Engineer: What is the target, and where does the binder sit?

Analyst: It is the UPF0102 protein ASL11_33065 from Paenibacillus. A helical minibinder covers a site combining strands, short helical stretches and loops. Every structure and effect on binding here comes from computation, not experiment.

Engineer: The target sequence is: MNKFYKDDRKKLGKQGEELAFNYLVEQEYQIVERNWRCRSGEIDIIAEKLNKLIFIEVRTRRPSNRFGTAKESVDYRKQAKVREIAQFYMHRFHKYEQSIQFDVIAIEMSESNTDSKIIHIQEAF

The starting binder is: SEEEELQRFFNIAFKEFKREFSEKGIDFSSSDVFDYMIDVLFEIYEENPGSGSFAEEIVEKAIKEILEEIEAAQ

This is the structural model for those sequences.
Amino acid sequence: MNKFYKDDRKKLGKQGEELAFNYLVEQEYQIVERNWRCRSGEIDIIAEKLNKLIFIEVRTRRPSNRFGTAKESVDYRKQAKVREIAQFYMHRFHKYEQSIQFDVIAIEMSESNTDSKIIHIQEAF
Amino acid sequence: SEEEELQRFFNIAFKEFKREFSEKGIDFSSSDVFDYMIDVLFEIYEENPGSGSFAEEIVEKAIKEILEEIEAAQ
Repeated sequence: MNKFYKDDRKKLGKQGEELAFNYLVEQEYQIVERNWRCRSGEIDIIAEKLNKLIFIEVRTRRPSNRFGTAKESVDYRKQAKVREIAQFYMHRFHKYEQSIQFDVIAIEMSESNTDSKIIHIQEAF
Repeated sequence: SEEEELQRFFNIAFKEFKREFSEKGIDFSSSDVFDYMIDVLFEIYEENPGSGSFAEEIVEKAIKEILEEIEAAQ
């Protein structure tokens, strides 16, 4: 695998997570956690709004090209258990009574990283 | 605005994806299918600017394409 592709995707992901964080703050979400990890994996952002606990995955991409698809980056084990990861969080922090929601923030960033489109998909799964 | 149209397109698309995938027993949370769907939706939207008026028809075509791609990759 090409080192430049790994570095760009890692940098792109971090930039996308920062944009999602700023977007959520502007939308008056209270950010509880960023990059929360447990044995089963990681949730990108955990937030609260209107007494809901919201687990948010951030998906960041470049404008389409034929080789930049999720197909090449598919990691079945990494993303298979978002609900399980959320349950670990809720159990660990005793959040048993809160309503929960699973959201996605999809971000498309220009090649220059100066322009972006941010799409918030509530109750995505 | 363009952002509002894109947001509406994605909302419609995800509602339909959840329904279709549930009917076929495909679990969004069990694979990177979700990331693939996002990529395809952006591509289709980029190919059909101003599609907000006909979003449901474009979404139906997108779902068919995505399901065919997923089945071919299996």

How do they meet?

Analyst: The binder's first helix lies along target Ile119 and Ile121. Its second brings acidic side chains to target Arg59 and Arg61.

Engineer: Take leucine in place of Asp32 and glutamine in place of Ile38, in the binder's second helix. Is stronger binding predicted?

Analyst: No, it appears weaker, with no reliable pose. Asp32 originally rests against target Val74 and Asp75, and Ile38 against target Arg59 and Ala106. Polar glutamine may suit that packing poorly, but either change could be responsible.

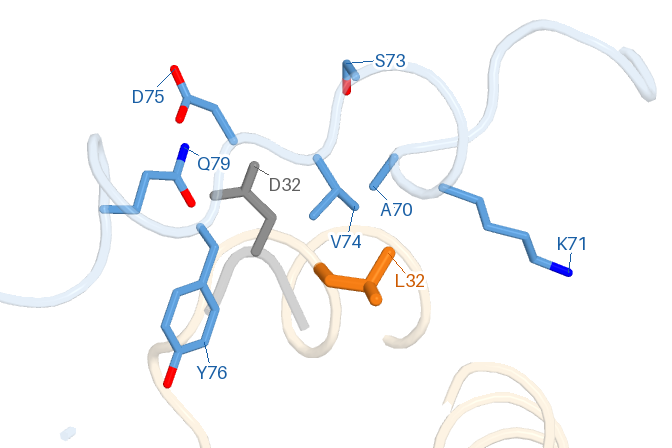
Leucine in place of binder Asp32, overlaid on the earlier pose near target Val74 and Asp75, with the old side chain gray, the new orange and target residues blue. Here and below, any dashes link polar atoms that lie close in one sampled model; the text follows the consensus of the predictions, so the two can differ.

Engineer: Tell me what glutamine in place of Asn11, in the first helix, and glycine in place of Asp32 do to predicted affinity.

Analyst: They raise it, and both carry forward. Neither residue 11 holds the target steadily. Glycine only brushes the target around Asp75, and removing an acid there may ease repulsion. The binder shifts, bringing its Tyr36 onto target Phe67 and its Asp39 onto target Arg66.

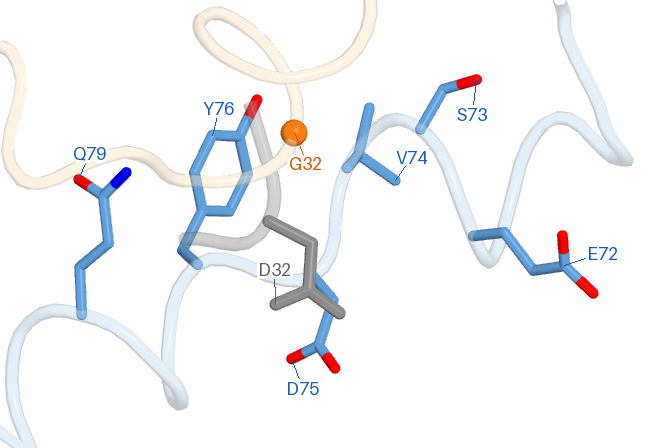
Glycine in place of binder Asp32, with target Ser73, Val74 and Asp75.

Engineer: Would leucine in place of loop residue Ser30, with alanine in place of Val33 and valine in place of Glu46 in the second helix, bind less well?

Analyst: Yes, less well, by prediction. Residue 30 moves from target Tyr76 to Val82, and residue 33 loses a backbone hydrogen bond to target Ser73 as the pose shifts. Valine cannot keep Glu46's salt bridges with target Arg66 and Lys117, a plausible cost.

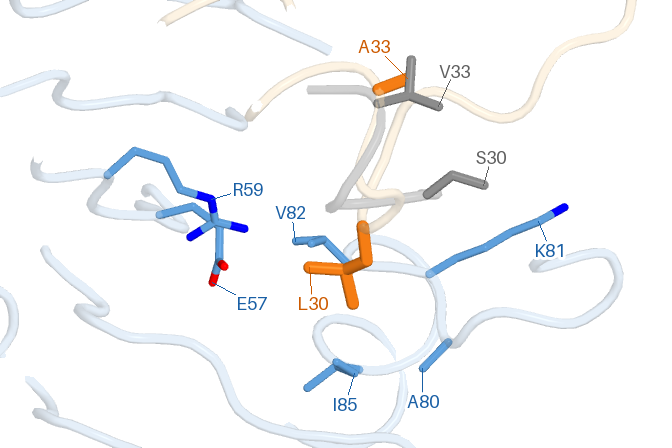
Leucine in place of binder Ser30 and alanine in place of Val33, with the old binder overlaid on the new pose near target Ala80 and Val82.

Engineer: How would binding shift with leucine in place of Gln7, valine in place of Ser31 and phenylalanine in place of Asp39?

Analyst: It is predicted to weaken greatly, with no dependable pose. Ser31, starting the second helix, makes little contact. But Gln7, in the first, hydrogen-bonds to the backbone of target His120, and Asp39 pairs with target Arg61. Hydrophobic side chains can supply neither bond.

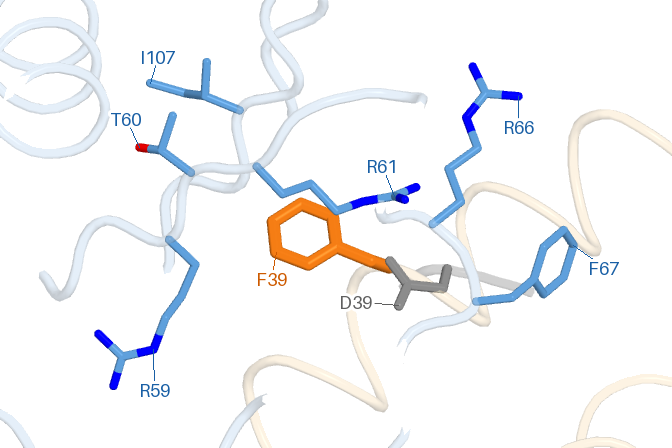
Phenylalanine in place of binder Asp39, with target Arg61, Arg66 and Phe67.

Engineer: For tighter binding, is it worth synthesizing glutamate in place of Leu6, aspartate in place of Ser31 and tryptophan in place of Ile38?

Analyst: No, predicted binding is far worse, and the pose is uncertain. Leu6, in the first helix, lies against target Lys117 and Ile119, and Ile38 now meets target Ile121. Charge at the former or bulk at the latter could spoil hydrophobic packing.

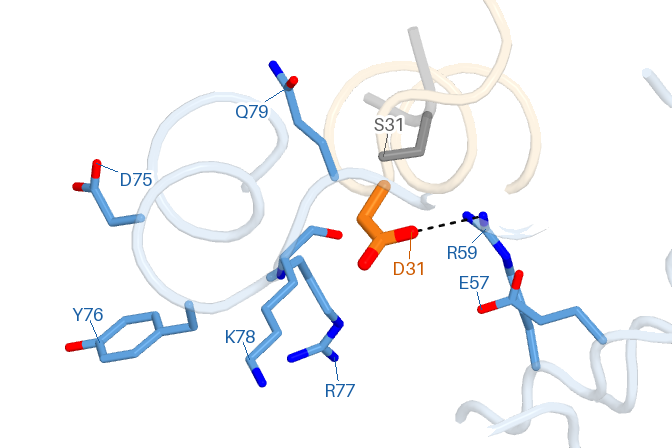
Aspartate in place of binder Ser31, with target Arg59, Asp75 and Gln79.

Engineer: Is tyrosine in place of Phe14, with phenylalanine in place of Tyr36, an improvement over the best design so far?

Analyst: No, it is a predicted step backward, without a trustworthy pose. Phe14, in the first helix, covers target Ile121 and Ala124, while Tyr36 meets target Phe67. One ring gains a hydroxyl and the other loses one, and the contacts cannot say which matters.

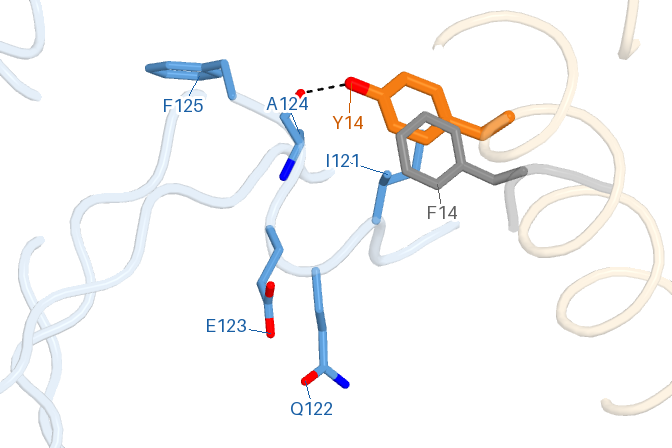
Tyrosine in place of binder Phe14, with target Ile121 and Ala124.

Engineer: Do leucine in place of Glu16, asparagine in place of Ser30 and serine in place of Asp39 strengthen predicted binding?

Analyst: No, it appears weaker. Residue 16, in the first helix, stays clear of the target. Asn30 trades contact with target Tyr76 for a hydrogen bond to Asp75's backbone. Ser39 still touches target Arg66 but loses the Arg61 salt bridge and Phe67 backbone bond, the likeliest cost.

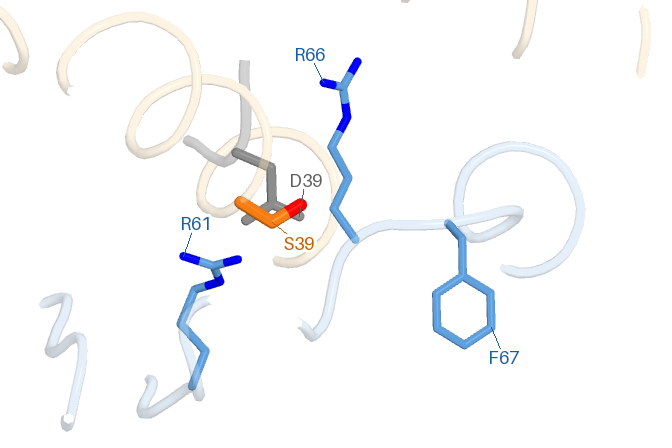
Serine in place of binder Asp39, with target Arg61, Arg66 and Phe67.

Engineer: What do valine in place of Phe34, in the second helix, and alanine in place of Glu68, in the third, do to affinity?

Analyst: They raise predicted affinity greatly, and both stay. Phe34 touches target Val104, Ile121 and Ala124, whereas valine nestles against Val104 and Phe125. Binder Phe10 gains target Ile121, and binder Gln11 bonds to target Gln122's backbone. The smaller side chain may let the first helix settle in. Residue 68 makes no lasting contact, though an indirect contribution remains possible.

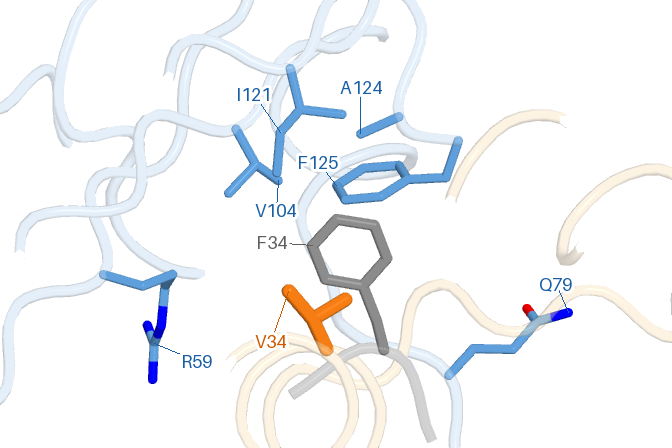
Valine in place of binder Phe34, with target Val104, Ile121 and Phe125.

Engineer: Would glutamine in place of Glu3, asparagine in place of Ser30 and leucine in place of Tyr36 bind less well than the best design so far?

Analyst: Yes, that is the prediction. Gln3, early in the first helix, and Asn30 gain backbone hydrogen bonds to target Ile118 and Lys78, respectively. Leu36 keeps target Phe67 but loses Val74. Elsewhere, binder Asp27 loses its salt bridge with target Arg83, so the new bonds may not repay the losses.

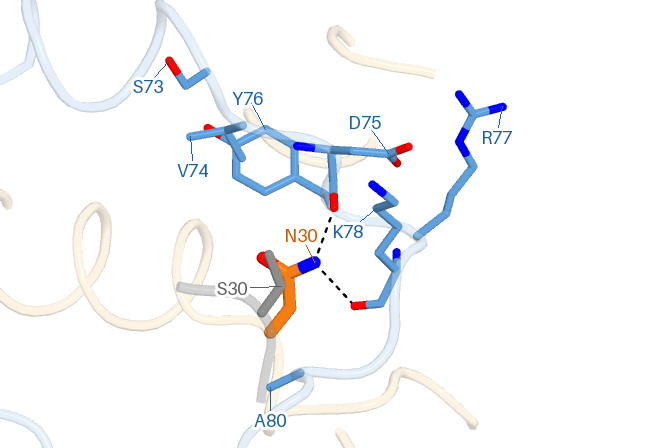
Asparagine in place of binder Ser30, with target Tyr76, Lys78 and Ala80.

Engineer: How would binding shift with lysine in place of Glu5 and asparagine in place of Ser30?

Analyst: It is expected to weaken. Residue 5, in the first helix, has no steady partner either way. Asn30 turns a glancing contact into a hydrogen bond with target Ser73's backbone, but neighboring binder loop residues lose target Tyr76, Arg83 and Phe125.

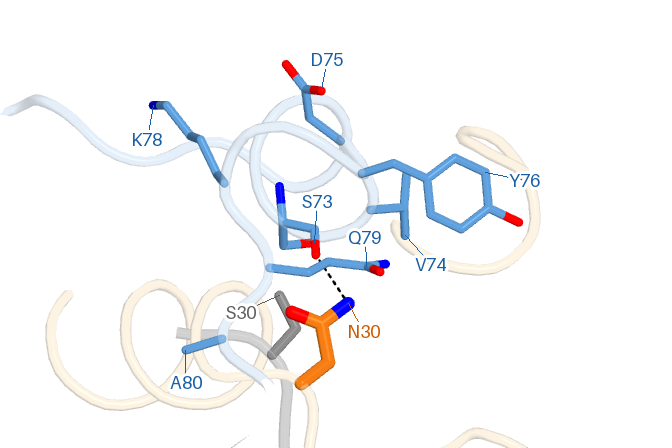
Asparagine in place of binder Ser30, with target Ser73, Tyr76 and Ala80.

Engineer: Is leucine in place of Phe21, with asparagine in place of Ser30, worth making?

Analyst: No, it is predicted to bind worse. Residue 21, in the first helix, stays off the target, and Asn30 only grazes it. Binder Ile26 loses target Tyr76. Perhaps Phe21 supports the binder's loop, but direct contacts leave this unexplained.

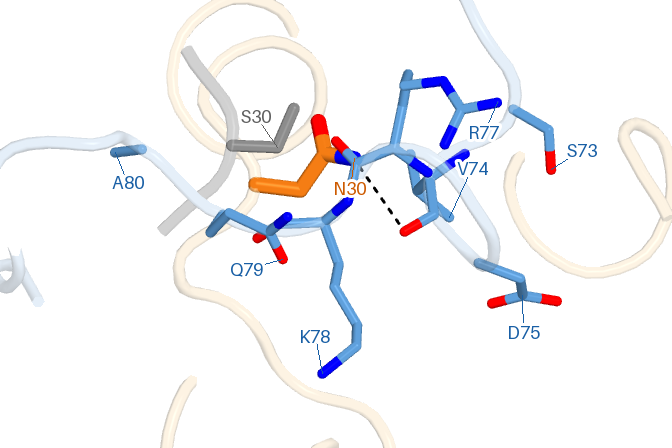
Asparagine in place of binder Ser30, with target Ser73, Lys78 and Gln79.

Engineer: Does leucine in place of Phe14, with isoleucine in place of Asp27, improve on the best design so far?

Analyst: No, it is a large predicted step backward. Leu14 still reaches target Ile121 and Ala124, though with less surface to offer. In the loop, Ile27 gives up the salt bridge with target Arg83 and finds no new partner. Either could contribute.

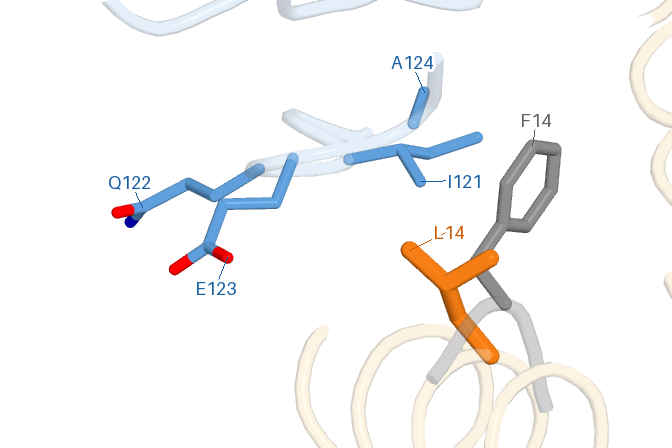
Leucine in place of binder Phe14, with target Ile121 and Ala124.

Engineer: Are asparagine in place of Ser29 and aspartate in place of Glu43 predicted to strengthen binding?

Analyst: No, it appears weaker. Loop residue 29 leaves target Phe125 to hydrogen-bond with Arg83, which loses binder Asp27. In the second helix, the shorter Asp43 pairs with target Arg61 instead of Arg66 and no longer touches Phe67. Reach may matter alongside charge.

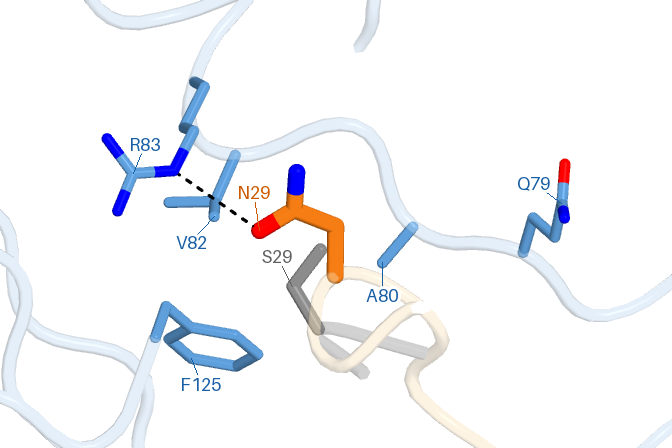
Asparagine in place of binder Ser29, with target Arg83 and Phe125.

Engineer: Tell me what asparagine in place of Ser30 and leucine in place of Tyr36 alone do to affinity.

Analyst: They leave predicted affinity about unchanged, and are not kept. Asn30 remains peripheral, while Leu36 retains target Phe67 and Val74 and adds Ala70, so a ring seems dispensable here. The earlier variant with this pair also had glutamine in place of Glu3, which implicates that change in its decline.

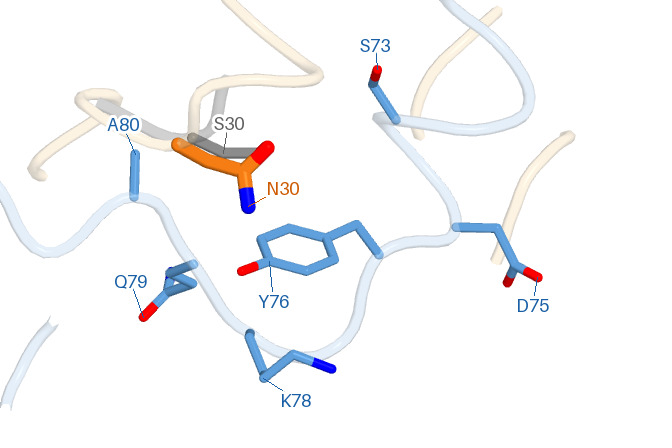
Asparagine in place of binder Ser30, with target Ser73, Gln79 and Ala80.

Engineer: Would arginine in place of Glu3, leucine in place of Ile38 and asparagine in place of Gln74 bind less well?

Analyst: Yes, far less well in the prediction. Arg3 loses a faint contact with target Ile118. Leu38 keeps target Arg59 and Ala106 but exchanges Arg61 for Phe67. At the binder's tail, the shorter Asn74 loses Gln74's hydrogen bonds to target Val74, Tyr76 and Arg77, possibly releasing an anchor.

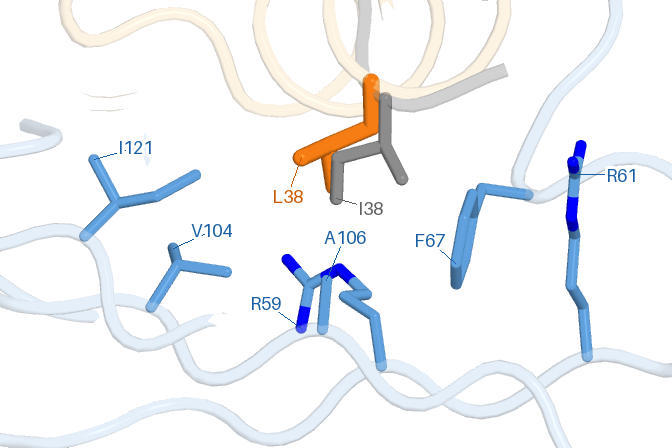
Leucine in place of binder Ile38, with target Arg59, Phe67 and Ala106.

Engineer: How would binding shift with leucine in place of Tyr36 and serine in place of Asp39?

Analyst: It would likely weaken, by prediction. Leu36 loses steady contact this round, and Ser39 merely skims target Arg61, without the salt bridge or Phe67 backbone bond. Since leucine is tolerated in the pairing with Asn30, suspicion falls on losing the aspartate.

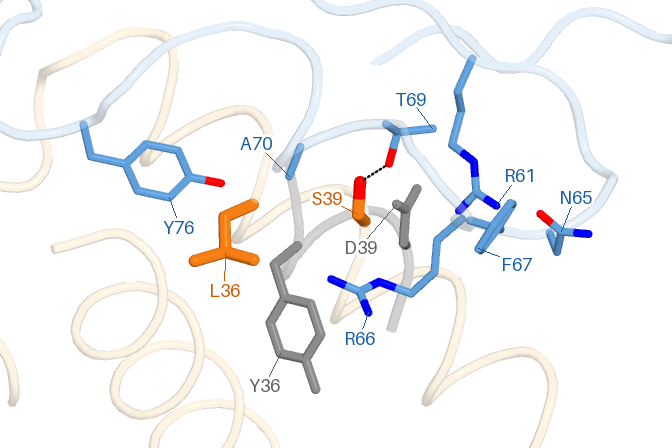
Serine in place of binder Asp39 and leucine in place of Tyr36, with target Arg61, Arg66 and Phe67.

Engineer: Are histidine in place of Phe10, proline in place of Glu71 and arginine in place of Gln74 worth synthesizing together?

Analyst: No, predicted binding is far worse. The more polar His10 keeps target Ile119 but loses Ile121, and the pose shifts. Proline may disrupt the end of the third helix, where Glu71 brushes target Tyr76. Arg74 keeps none of glutamine's hydrogen bonds.

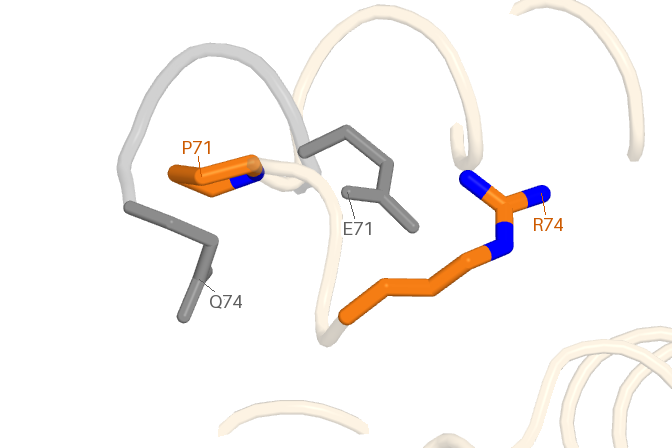
Arginine in place of binder Gln74 and proline in place of Glu71, with the old binder overlaid on the new pose and no target residue close enough to draw.

Engineer: Is histidine in place of Phe10, with glutamate in place of Lys18, an improvement?

Analyst: No, it is a large predicted setback, with no credible pose. Lys18, in the first helix, bonds to target Glu123's backbone and leans on Phe125. Glutamate could face repulsion there, while histidine again puts polarity against the target's isoleucines.

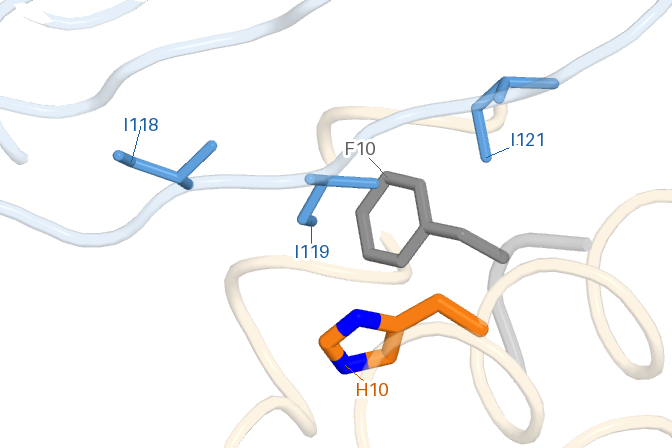
Histidine in place of binder Phe10, with target Ile119 and Ile121.

Engineer: Are tryptophan in place of Phe14, lysine in place of Ser31 and leucine in place of Tyr36 predicted to bind more strongly?

Analyst: Yes, they appear to, and all are kept. Trp14 preserves packing with target Ile121 and Ala124 and adds a hydrogen bond to Ala124's backbone, something phenylalanine's ring cannot do. Lys31 lies against target Arg59 despite their like charges, and Leu36 keeps target Phe67. Tryptophan is a plausible contributor, but no variant isolates it.

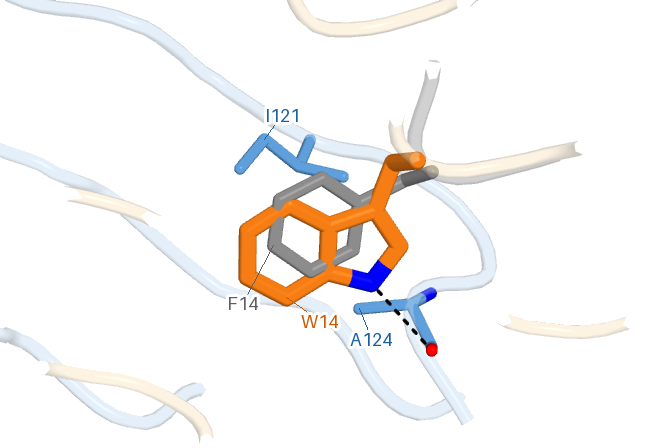
Tryptophan in place of binder Phe14, with target Ile121 and Ala124.

Engineer: Which design is best overall?

Analyst: That last one, predicted to bind far better than the start, with a confidently modelled interface. It carries Gln11, Trp14, Lys31, Gly32, Val34, Leu36 and Ala68.

Its sequence is: SEEEELQRFFQIAWKEFKREFSEKGIDFSSKGVVDLMIDVLFEIYEENPGSGSFAEEIVEKAIKEILAEIEAAQ

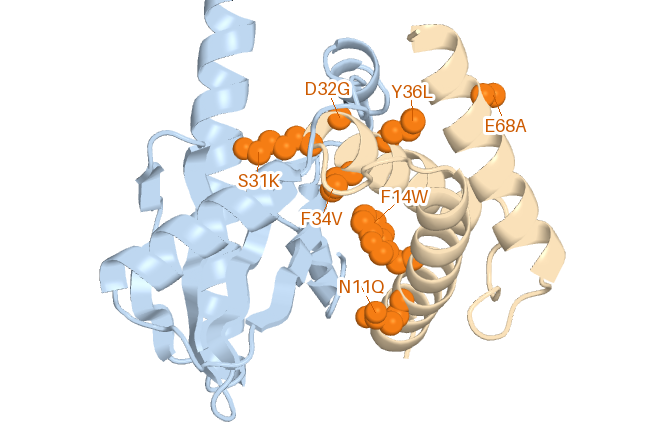
The final complex, with the target pale blue, the binder pale orange and side chains differing from the start as orange spheres.

Engineer: What does this target want from a binder?

Analyst: The predictions favor hydrophobic binder residues Leu6, Phe10 and Trp14 along target Ile119, Ile121 and Ala124, with binder Gln7, Gln11 and Lys18 hydrogen-bonding to the adjacent backbone. In the second helix, they favor glycine at 32, a compact hydrophobe at 34 against target Val104 and Phe125, leucine or tyrosine at 36, and isoleucine at 38. Acids at binder positions 35, 39, 43 and 46 meet the target's Arg59, Arg61 and Arg66 cluster, and binder Gln74 holds the target loop around Arg77.

Because changes come in groups, individual preferences remain inferences. The predictions argue against polar replacements at binder positions 6 and 10, removing the charge at 39, and shortening or replacing Gln74. They also give no reason to chase a new loop hydrogen bond at the expense of established packing and salt bridges.